# Changes to a nanobody against an SCP domain-containing protein

Target, an SCP domain-containing protein from Magnoliopsida: MAMAIATITTLNFHLSKGYETNNQMIQQFLEVQNQARKEVDIPPLKWDPKLATYARAYSNQRRGDCNLVHSSGPFGENIFWGQGNKWSVRDAVAQWVQEGVNYHHESNLCSSQDCTHYTQIVWRTTKNVGCAKVICNSGDTFITCEYYPHGNYVGARPY

Starting nanobody, numbered sequentially along the chain: QVQLQESGGGLVQPGGSLRLSCAASGSTSPPAFMGWYRQAPGKQRELVAAIDIFRYPIYADSVKGRFTISRDNAKNTVYLQMNSLKPEDTAVYYCTALLAGYSPEYWGQGTQVTVSS

Modelled complex:
């Protein structure tokens, strides 16, 4: 009884968690970013599996050191590192979007050290995004989003 | 390491045309992005046009329909065709290149474009 219940519960949790992670993770990546874009009246980003494949390959490359270093590809790129394995993709995207409170659109200036995660998210000419999350060998969380066409041209406005 | 050489600037009458060129040397592969910025006296440097390695262009609103950016990946060269030039296009035009999406930008020394009657 107890072993069979634990086995069924473990299997259901694993299957549910696996399925939820794939589809729910995509929705979590898109939902907060596209809400930020709606707030400035630009079209939503669309998920691109090729960008997601690139993001996963790059995130896997970082698993050994988890260093917050950008890839060498031609895409726009947001990266996140968090200590431990409890960071959700929604947490990472929310932190990127929160930079928007320091972005001053009229002057196109950032009142903090960095608004570039936010400005890439709301970049009008960027059409597509693809993202991945990995847990590094250290147990820390690394998340990558790739954007095409690239945003954040120096001196240009996101919208 | 990467060096950018602009050419094609000069003096031109309003309504005229110029074609700027910029060759990137010191890189074994085409830059991920190439583009043009300009700076007029007393103004901040502004993006004019940029083009990625897949040849997707972007333009500042002030030049759309008048300027065309293109690139030759075999020559690591970017071009800016400037038509219907106006006095407000007068500026130093700087070539820029990014080897990757988040690498430091490389800049040329600039070429003067002057539009006056």
């Amino acid at each position: 009884m107890a072993m069979a219940i634990a086995t069924i519960t473990t299997l259901n949790f694993h299957l549910s968690k696996g399925y939820e992670t794939n589809n729910q993770m995509i929705q979590q990546f898109l939902e907060v970013q596209n809400q930020a874009r709606k707030e400035v009246d630009i079209p939503p980003l669309k998920w691109d599996p090729k960008l997601a494949t690139y993001a996963r390959a790059y995130s896997n490359q970082r698993r050994g050191d988890c260093n917050l270093v950008h890839s060498s590809g031609p895409f726009g790129e947001n990266i996140f590192w968090g200590q431990g394995n409890k960071w959700s993709v929604r947490d990472a995207v929310a932190q990127w979007v929160q930079e928007g409170v320091n972005y001053h659109h009229e002057s196109n200036l950032c009142s903090s050290q960095d608004c570039t995660h936010y400005t890439q998210i709301v970049w009008r000419t960027t059409k597509n995004v693809g993202c991945a999350k990995v847990i590094c060998n250290s147990g820390d969380t690394f998340i990558t989003c790739e954007y095409y066409p690239h945003g954040n041209y120096v001196g240009a406005r996101p919208y | 390491q990467v060096q950018l050489q602009e050419s094609g600037g000069g003096l031109v009458q309003p309504g005229g045309s110029l074609r700027l060129s910029c060759a990137a040397s010191g890189s074994t592969s085409p830059p991920a992005f190439m583009g043009w910025y300009r700076q007029a006296p007393g103004k901040q440097r502004e993006l004019v046009a940029a083009i990625d390695i897949f040849r997707y262009p972007i333009y500042a609103d002030s030049v759309k329909g008048r300027f065309t950016i293109s690139r030759d990946n075999a020559k690591n060269t970017v071009y800016l065709q400037m038509n219907s030039l106006k006095p407000e296009d007068t500026a130093v035009y700087y070539c820029t290149a990014l080897l990757a999406g988040y690498s430091p930008e490389y800049w040329g020394q600039g070429t003067q474009v002057t539009v006056s009657s």

All structures and all shifts in binding described here are computed predictions, unconfirmed by measurement.

## Step 1: Phe33 to Leu and Phe54 to Pro

Replacing Phe33 in CDR1 and Phe54 in CDR2 is predicted to be very harmful. Both rings originally lie against target Pro74, with Phe33 also meeting target His150 and Tyr153, and Phe54 target Tyr148. The variant has no reliable pose, perhaps for want of these flat surfaces. The starting design remains the running best.

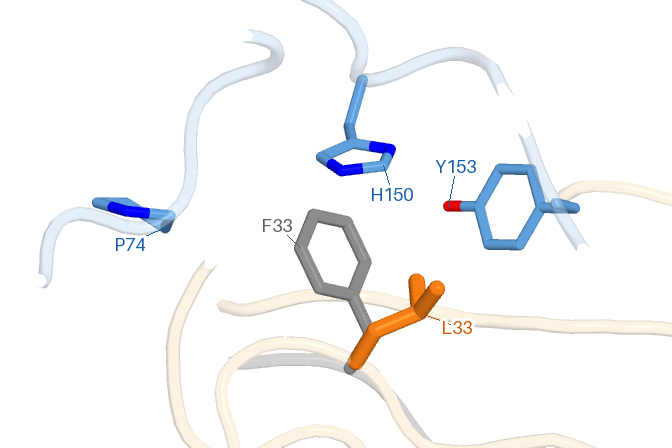
Phe33 to Leu, overlaid on the earlier pose near target Pro74, His150 and Tyr153, with the old side chain gray, the new orange and the target blue. Throughout, dashed lines are the polar contacts of just the one model drawn; some don't hold up in repeat predictions, and the text doesn't count them.

## Step 2: Phe33 to His and Tyr102 to Asn

Histidine at 33 with asparagine at 102, in CDR3, is predicted to be very helpful. His33 keeps a ring against target His150 and adds hydrogen bonds to target Tyr153 and the Pro74 backbone. Asn102 stays against target His70 but trades tyrosine's hydrogen bonds to target Asn152 and the Glu77 backbone for one to the Phe75 backbone. Compact polar groups may suit these exposed backbone atoms. Both changes enter the running best.

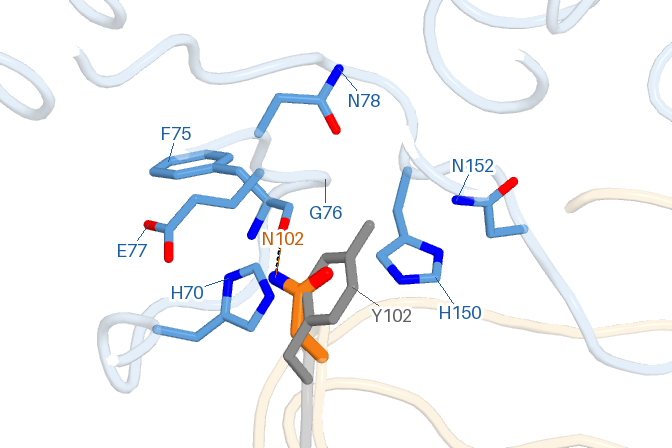
Tyr102 to Asn, with target His70, Phe75, Glu77 and Asn152.

## Step 3: Phe54 to Tyr and Ala100 to Leu

Enlarging these CDR2 and CDR3 side chains is predicted to be very harmful, and both changes are dropped. Phe54 rests on target Pro74 and Tyr148, and Ala100 on target Ser72. Either the added hydroxyl or the bulkier leucine could crowd its site, but the variant cannot be placed with confidence.

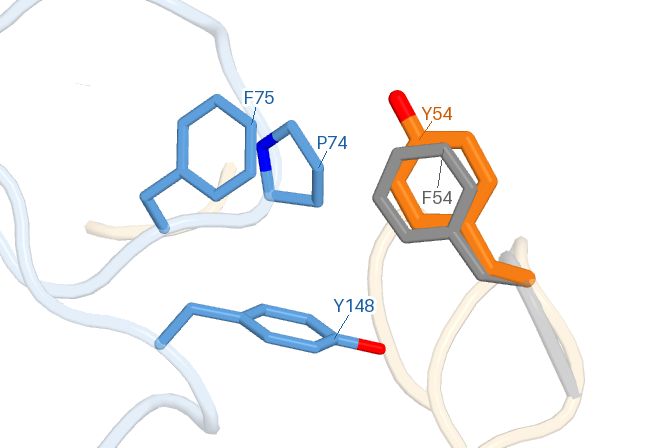
Phe54 to Tyr, with target Pro74, Phe75 and Tyr148.

## Step 4: His33 to Leu and Gly101 to Trp

This pair is also predicted to be very harmful, leaving the running best unchanged. Leucine cannot make the side-chain hydrogen bonds of His33. Gly101, in CDR3, hydrogen-bonds through its backbone to target Gly73 and His150, a close approach that may leave little room for tryptophan. No dependable pose emerges.

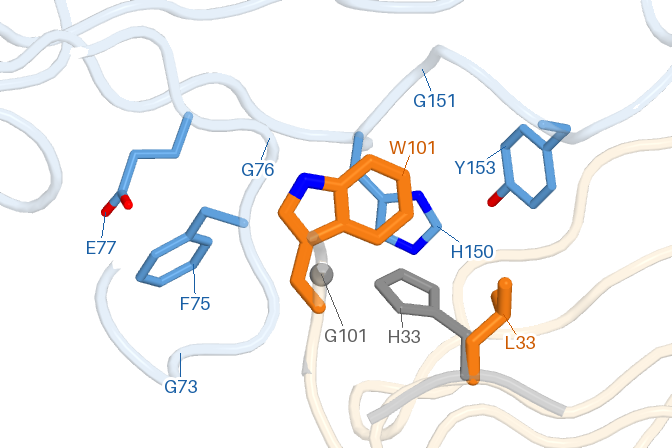
Gly101 to Trp and His33 to Leu, with target Gly73, Phe75, His150 and Tyr153.

## Step 5: Tyr56 to Met and Gly101 to Gln

Methionine at 56, in CDR2, with glutamine at 101 is predicted to be strongly harmful and is discarded. The pair removes a ring from target Pro149 and puts a long side chain where glycine approaches target Gly73. With the pose uncertain, neither can be singled out.

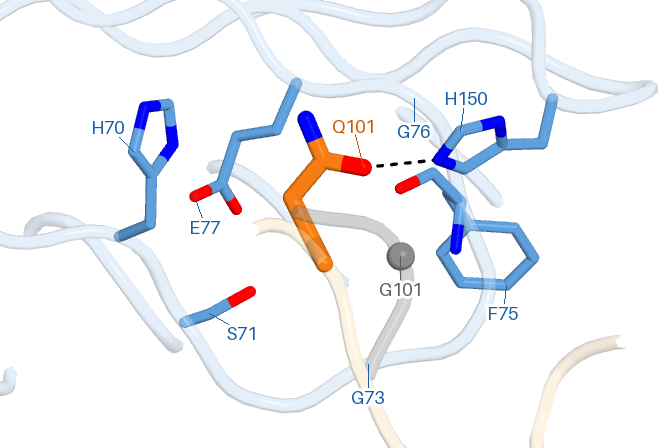
Gly101 to Gln, with target His70, Gly73, Phe75 and His150.

## Step 6: Ala100 to Val and Asn102 to Arg

These two CDR3 changes are predicted to be very harmful and are not kept. Valine still touches target Ser72. Arginine contacts and hydrogen-bonds to target His70 but lacks asparagine's bond to the target Phe75 backbone. Short side chains may fit this stretch better.

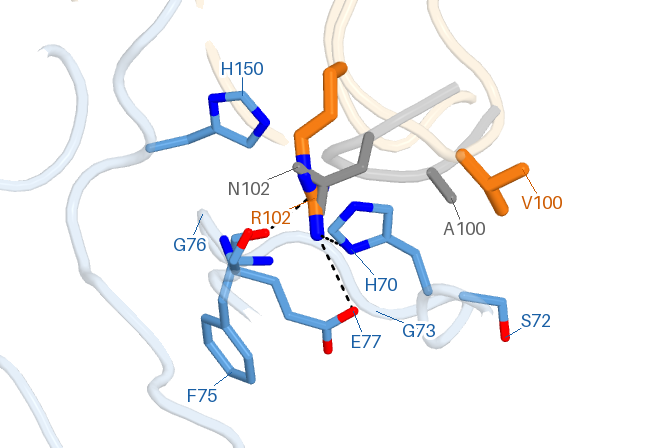
Asn102 to Arg and Ala100 to Val, with target His70, Ser72 and Phe75.

## Step 7: Leu98 to Gly and Gly101 to Pro

Glycine at 98 and proline at 101, both in CDR3, are together predicted to be helpful and join the running best. Leu98 only grazes target His150, and glycine makes no lasting contact. Pro101 replaces glycine's backbone hydrogen bonds with packing against target Pro74, Phe75 and His150. Its compact ring may fill this site while stiffening the loop. Meanwhile, binder His33 exchanges its two hydrogen bonds for packing on target Tyr153, which binder Leu47 leaves.

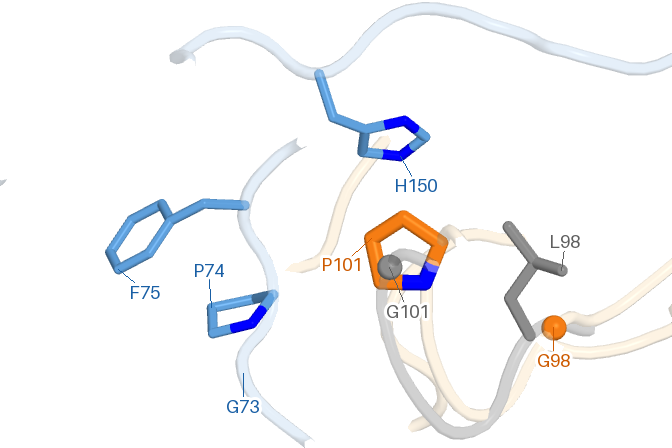
Gly101 to Pro and Leu98 to Gly, with target Gly73, Pro74, Phe75 and His150.

## Step 8: Pro101 to Phe and Glu105 to Lys

The next CDR3 pair is predicted to be very harmful and is set aside. Phe101 meets target Gly76 and His150 but loses Pro74 and Phe75, suggesting that it overfills proline's site. Lys105 gives up glutamate's marginal contact with target Val154, and binder His33 comes away from target Tyr153.

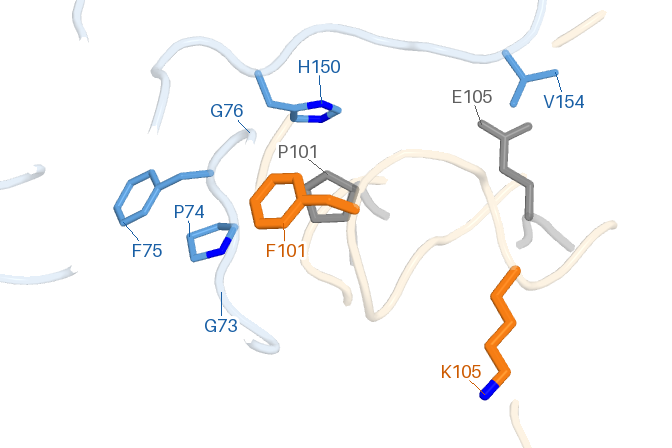
Pro101 to Phe and Glu105 to Lys, with target Pro74, Phe75, Gly76, His150 and Val154.

## Step 9: Tyr56 to Trp and Pro101 to Glu

Tryptophan at 56 with glutamate at 101 is predicted to be very harmful, so neither is retained. Trp56 reaches target Lys127 as well as Pro149. Glu101 restores the backbone bond to target Gly73 and touches Phe75, Gly76 and His150, but leaves Pro74. The added contacts do not explain the result, though partly burying a charge could be costly.

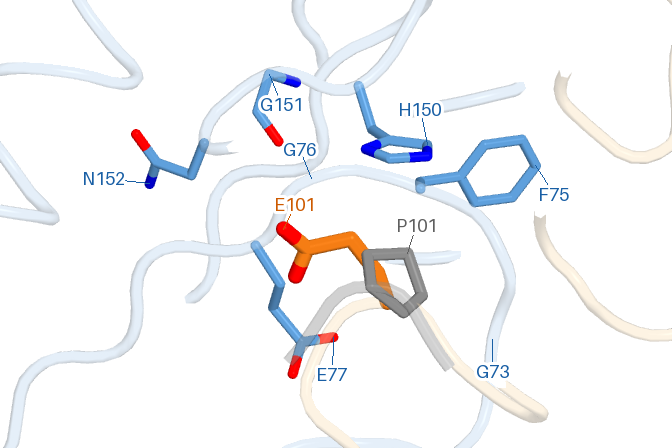
Pro101 to Glu, with target Gly73, Phe75, Gly76 and His150.

## Step 10: Asp52 to His and Tyr56 to Val

Changing these CDR2 residues is predicted to be strongly harmful, and the running best stands. Asp52 sits at the edge of target Tyr148, Pro149, His150 and Tyr153, where histidine may be too large. Valine offers target Pro149 less surface than tyrosine. The variant finds no convincing pose.

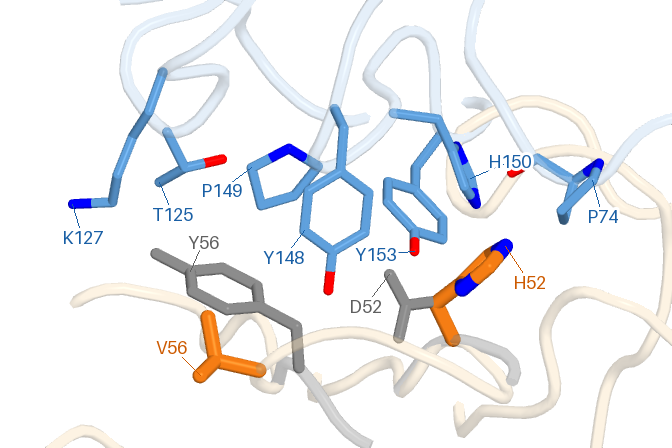
Tyr56 to Val and Asp52 to His, overlaid on the earlier pose near target Tyr148, Pro149, His150 and Tyr153.

## Step 11: Pro101 to Arg and Asn102 to Ser

This neighbouring pair is predicted to be very harmful and is dropped. Arg101 abandons proline's site for target His70, Gly76 and Glu77, hydrogen-bonding to the histidine. Ser102 loses target His70 and merely brushes His150. Arginine seemingly takes over its neighbour's partner while leaving its own site empty.

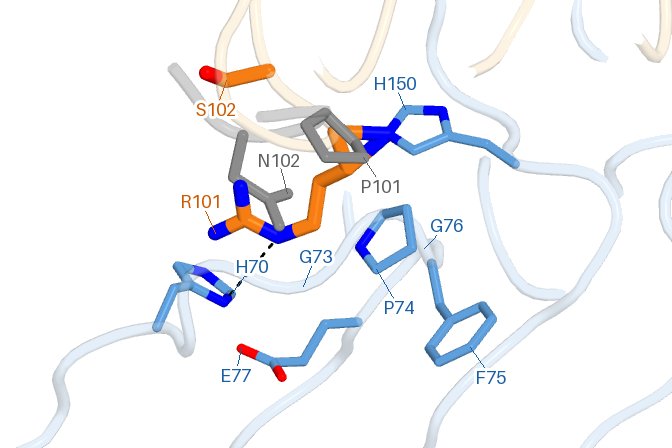
Pro101 to Arg and Asn102 to Ser, with target His70, Pro74, Gly76, Glu77 and His150.

## Step 12: Tyr56 to Ile and Pro101 to Thr

Two branched replacements are predicted to be very harmful, and neither is kept. Ile56 still meets target Pro149. Thr101 packs against target Phe75 and His150 and hydrogen-bonds to the Gly73 and Pro74 backbones. These bonds apparently cannot compensate for losing the two rings.

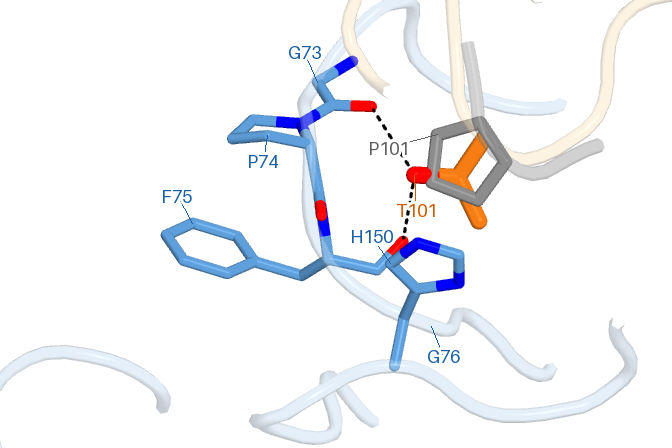
Pro101 to Thr, with target Gly73, Pro74, Phe75 and His150.

## Step 13: Tyr56 to Gly and Pro101 to Thr

Pairing the same threonine with glycine at 56 is likewise predicted to be very harmful and is discarded. This time no trustworthy pose remains. Only position 56 differs from the previous variant, suggesting that a side chain against target Pro149 helps seat the nanobody.

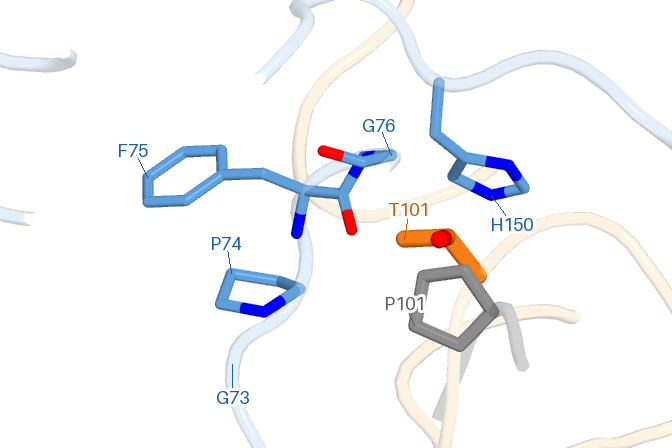
Pro101 to Thr, overlaid on the earlier pose near target Gly73, Pro74, Phe75 and His150.

## Step 14: Ile51 to Leu and Phe54 to Tyr

These conservative CDR2 changes are predicted to be very harmful and are not adopted. Ile51 hardly reaches target Tyr153, whereas Phe54 nestles among target Pro74, Phe75 and Tyr148. Both variants carrying Tyr54 lack a reliable pose, so its hydroxyl may be unwelcome here, although it is never tested alone.

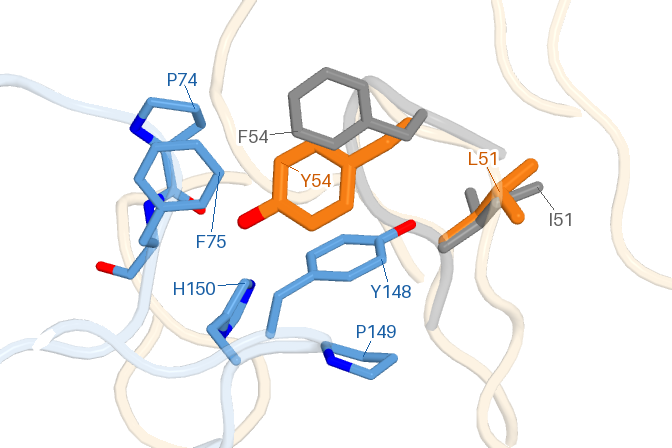
Phe54 to Tyr and Ile51 to Leu, overlaid on the earlier pose near target Pro74, Phe75 and Tyr148.

## Step 15: Tyr56 to Phe and Gly98 to Arg

Phenylalanine at 56 with arginine at 98 is predicted to be helpful, and both enter the running best. Phe56 keeps target Pro149 and adds Thr125, perhaps settling closer without the hydroxyl. Arg98 only skims target Val154, where glycine had no steady partner. Binder Ile53 and Ala100 also gain packing on target Pro74 and Ser72, respectively.

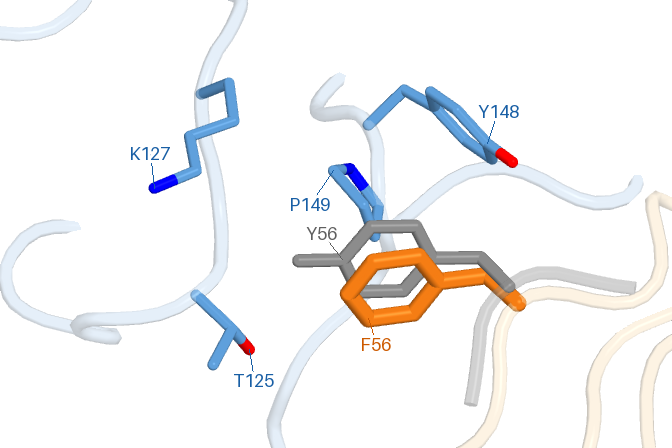
Tyr56 to Phe, with target Thr125, Lys127, Tyr148 and Pro149.

## Step 16: Phe54 to Leu and Pro101 to Ser

Leucine at 54 with serine at 101 is predicted to be very harmful and is set aside. Leu54 keeps target Tyr148 but loses Pro74 and Phe75. Ser101 hydrogen-bonds to the target backbone from Gly73 to Phe75 and touches Pro74, yet no longer packs on Phe75 or His150. Binder Phe56 leaves target Thr125, and binder Lys64 nears the similarly charged target Arg124. The lost packing may outweigh the new bonds.

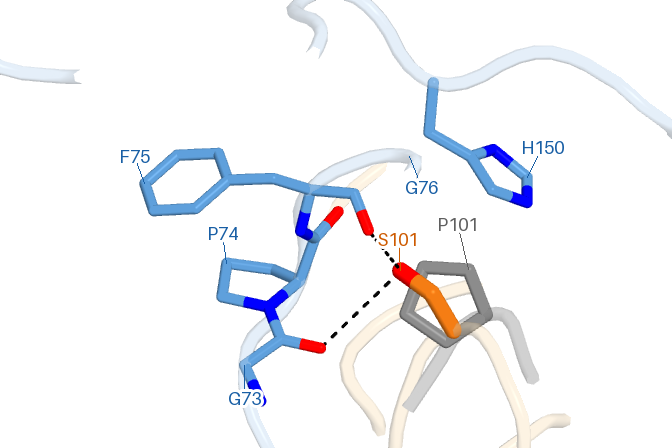
Pro101 to Ser, with target Gly73, Pro74, Phe75 and His150.

## Step 17: Asp52 to Leu and Pro101 to Arg

This combination is predicted to be very harmful and is dropped. Leucine replaces a polar group bordering target Tyr148, His150 and Tyr153, while arginine again removes proline's ring from target Pro74, Phe75 and His150. The pose is too uncertain to separate their effects.

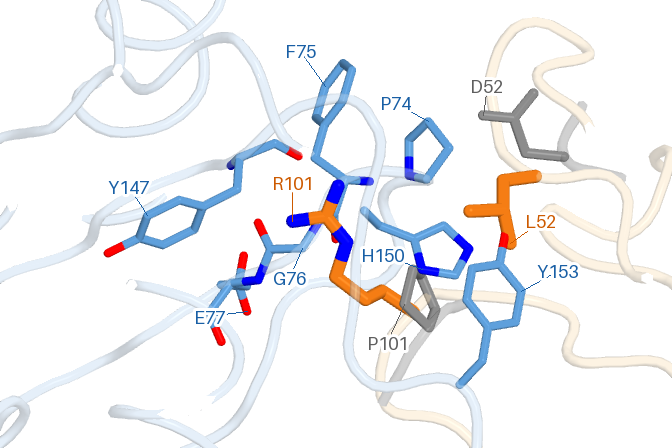
Pro101 to Arg and Asp52 to Leu, overlaid on the earlier pose near target Pro74, Phe75, His150 and Tyr153.

## What the target wants from a binder

The overall best comes from step 15 and differs from the start by His33, Phe56, Arg98, Pro101 and Asn102. Its interface is confidently modelled, and it is predicted to bind far better than the starting nanobody.

Final sequence: QVQLQESGGGLVQPGGSLRLSCAASGSTSPPAHMGWYRQAPGKQRELVAAIDIFRFPIYADSVKGRFTISRDNAKNTVYLQMNSLKPEDTAVYYCTARLAPNSPEYWGQGTQVTVSS

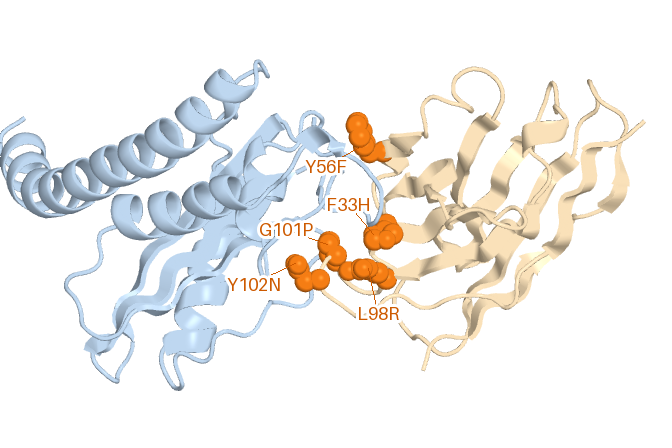
The final complex, with the target pale blue, the binder pale orange and the changed side chains as orange spheres.

The predictions favor rings of modest size against two target stretches, His70 to Phe75 and Tyr148 to Val154. In the binder, His33 packs on target His150 and Tyr153 and hydrogen-bonds to the former. Phe54 covers target Pro74, Phe75 and Tyr148, Phe56 covers target Thr125 and Pro149, and Pro101 fits against target Pro74, Phe75 and His150.

Around these, the predictions favor a small Ala100 at target Ser72, a compact polar Asn102 at target His70, and keeping Asp52. Binder Ala32 and Ile53 support target Pro74, binder Ala50 and Ile58 meet target Tyr153, and framework Tyr37 hydrogen-bonds to the target Val154 backbone. Position 98 appears tolerant.

Because changes always come in pairs, individual preferences are inferred. The predictions argue against leucine at 33, replacing Phe54, non-aromatic residues or tryptophan at 56, added bulk at 52 or 100, and arginine or serine at 102. They also disfavor exchanging Pro101 for a large, charged or polar residue, even one that adds hydrogen bonds.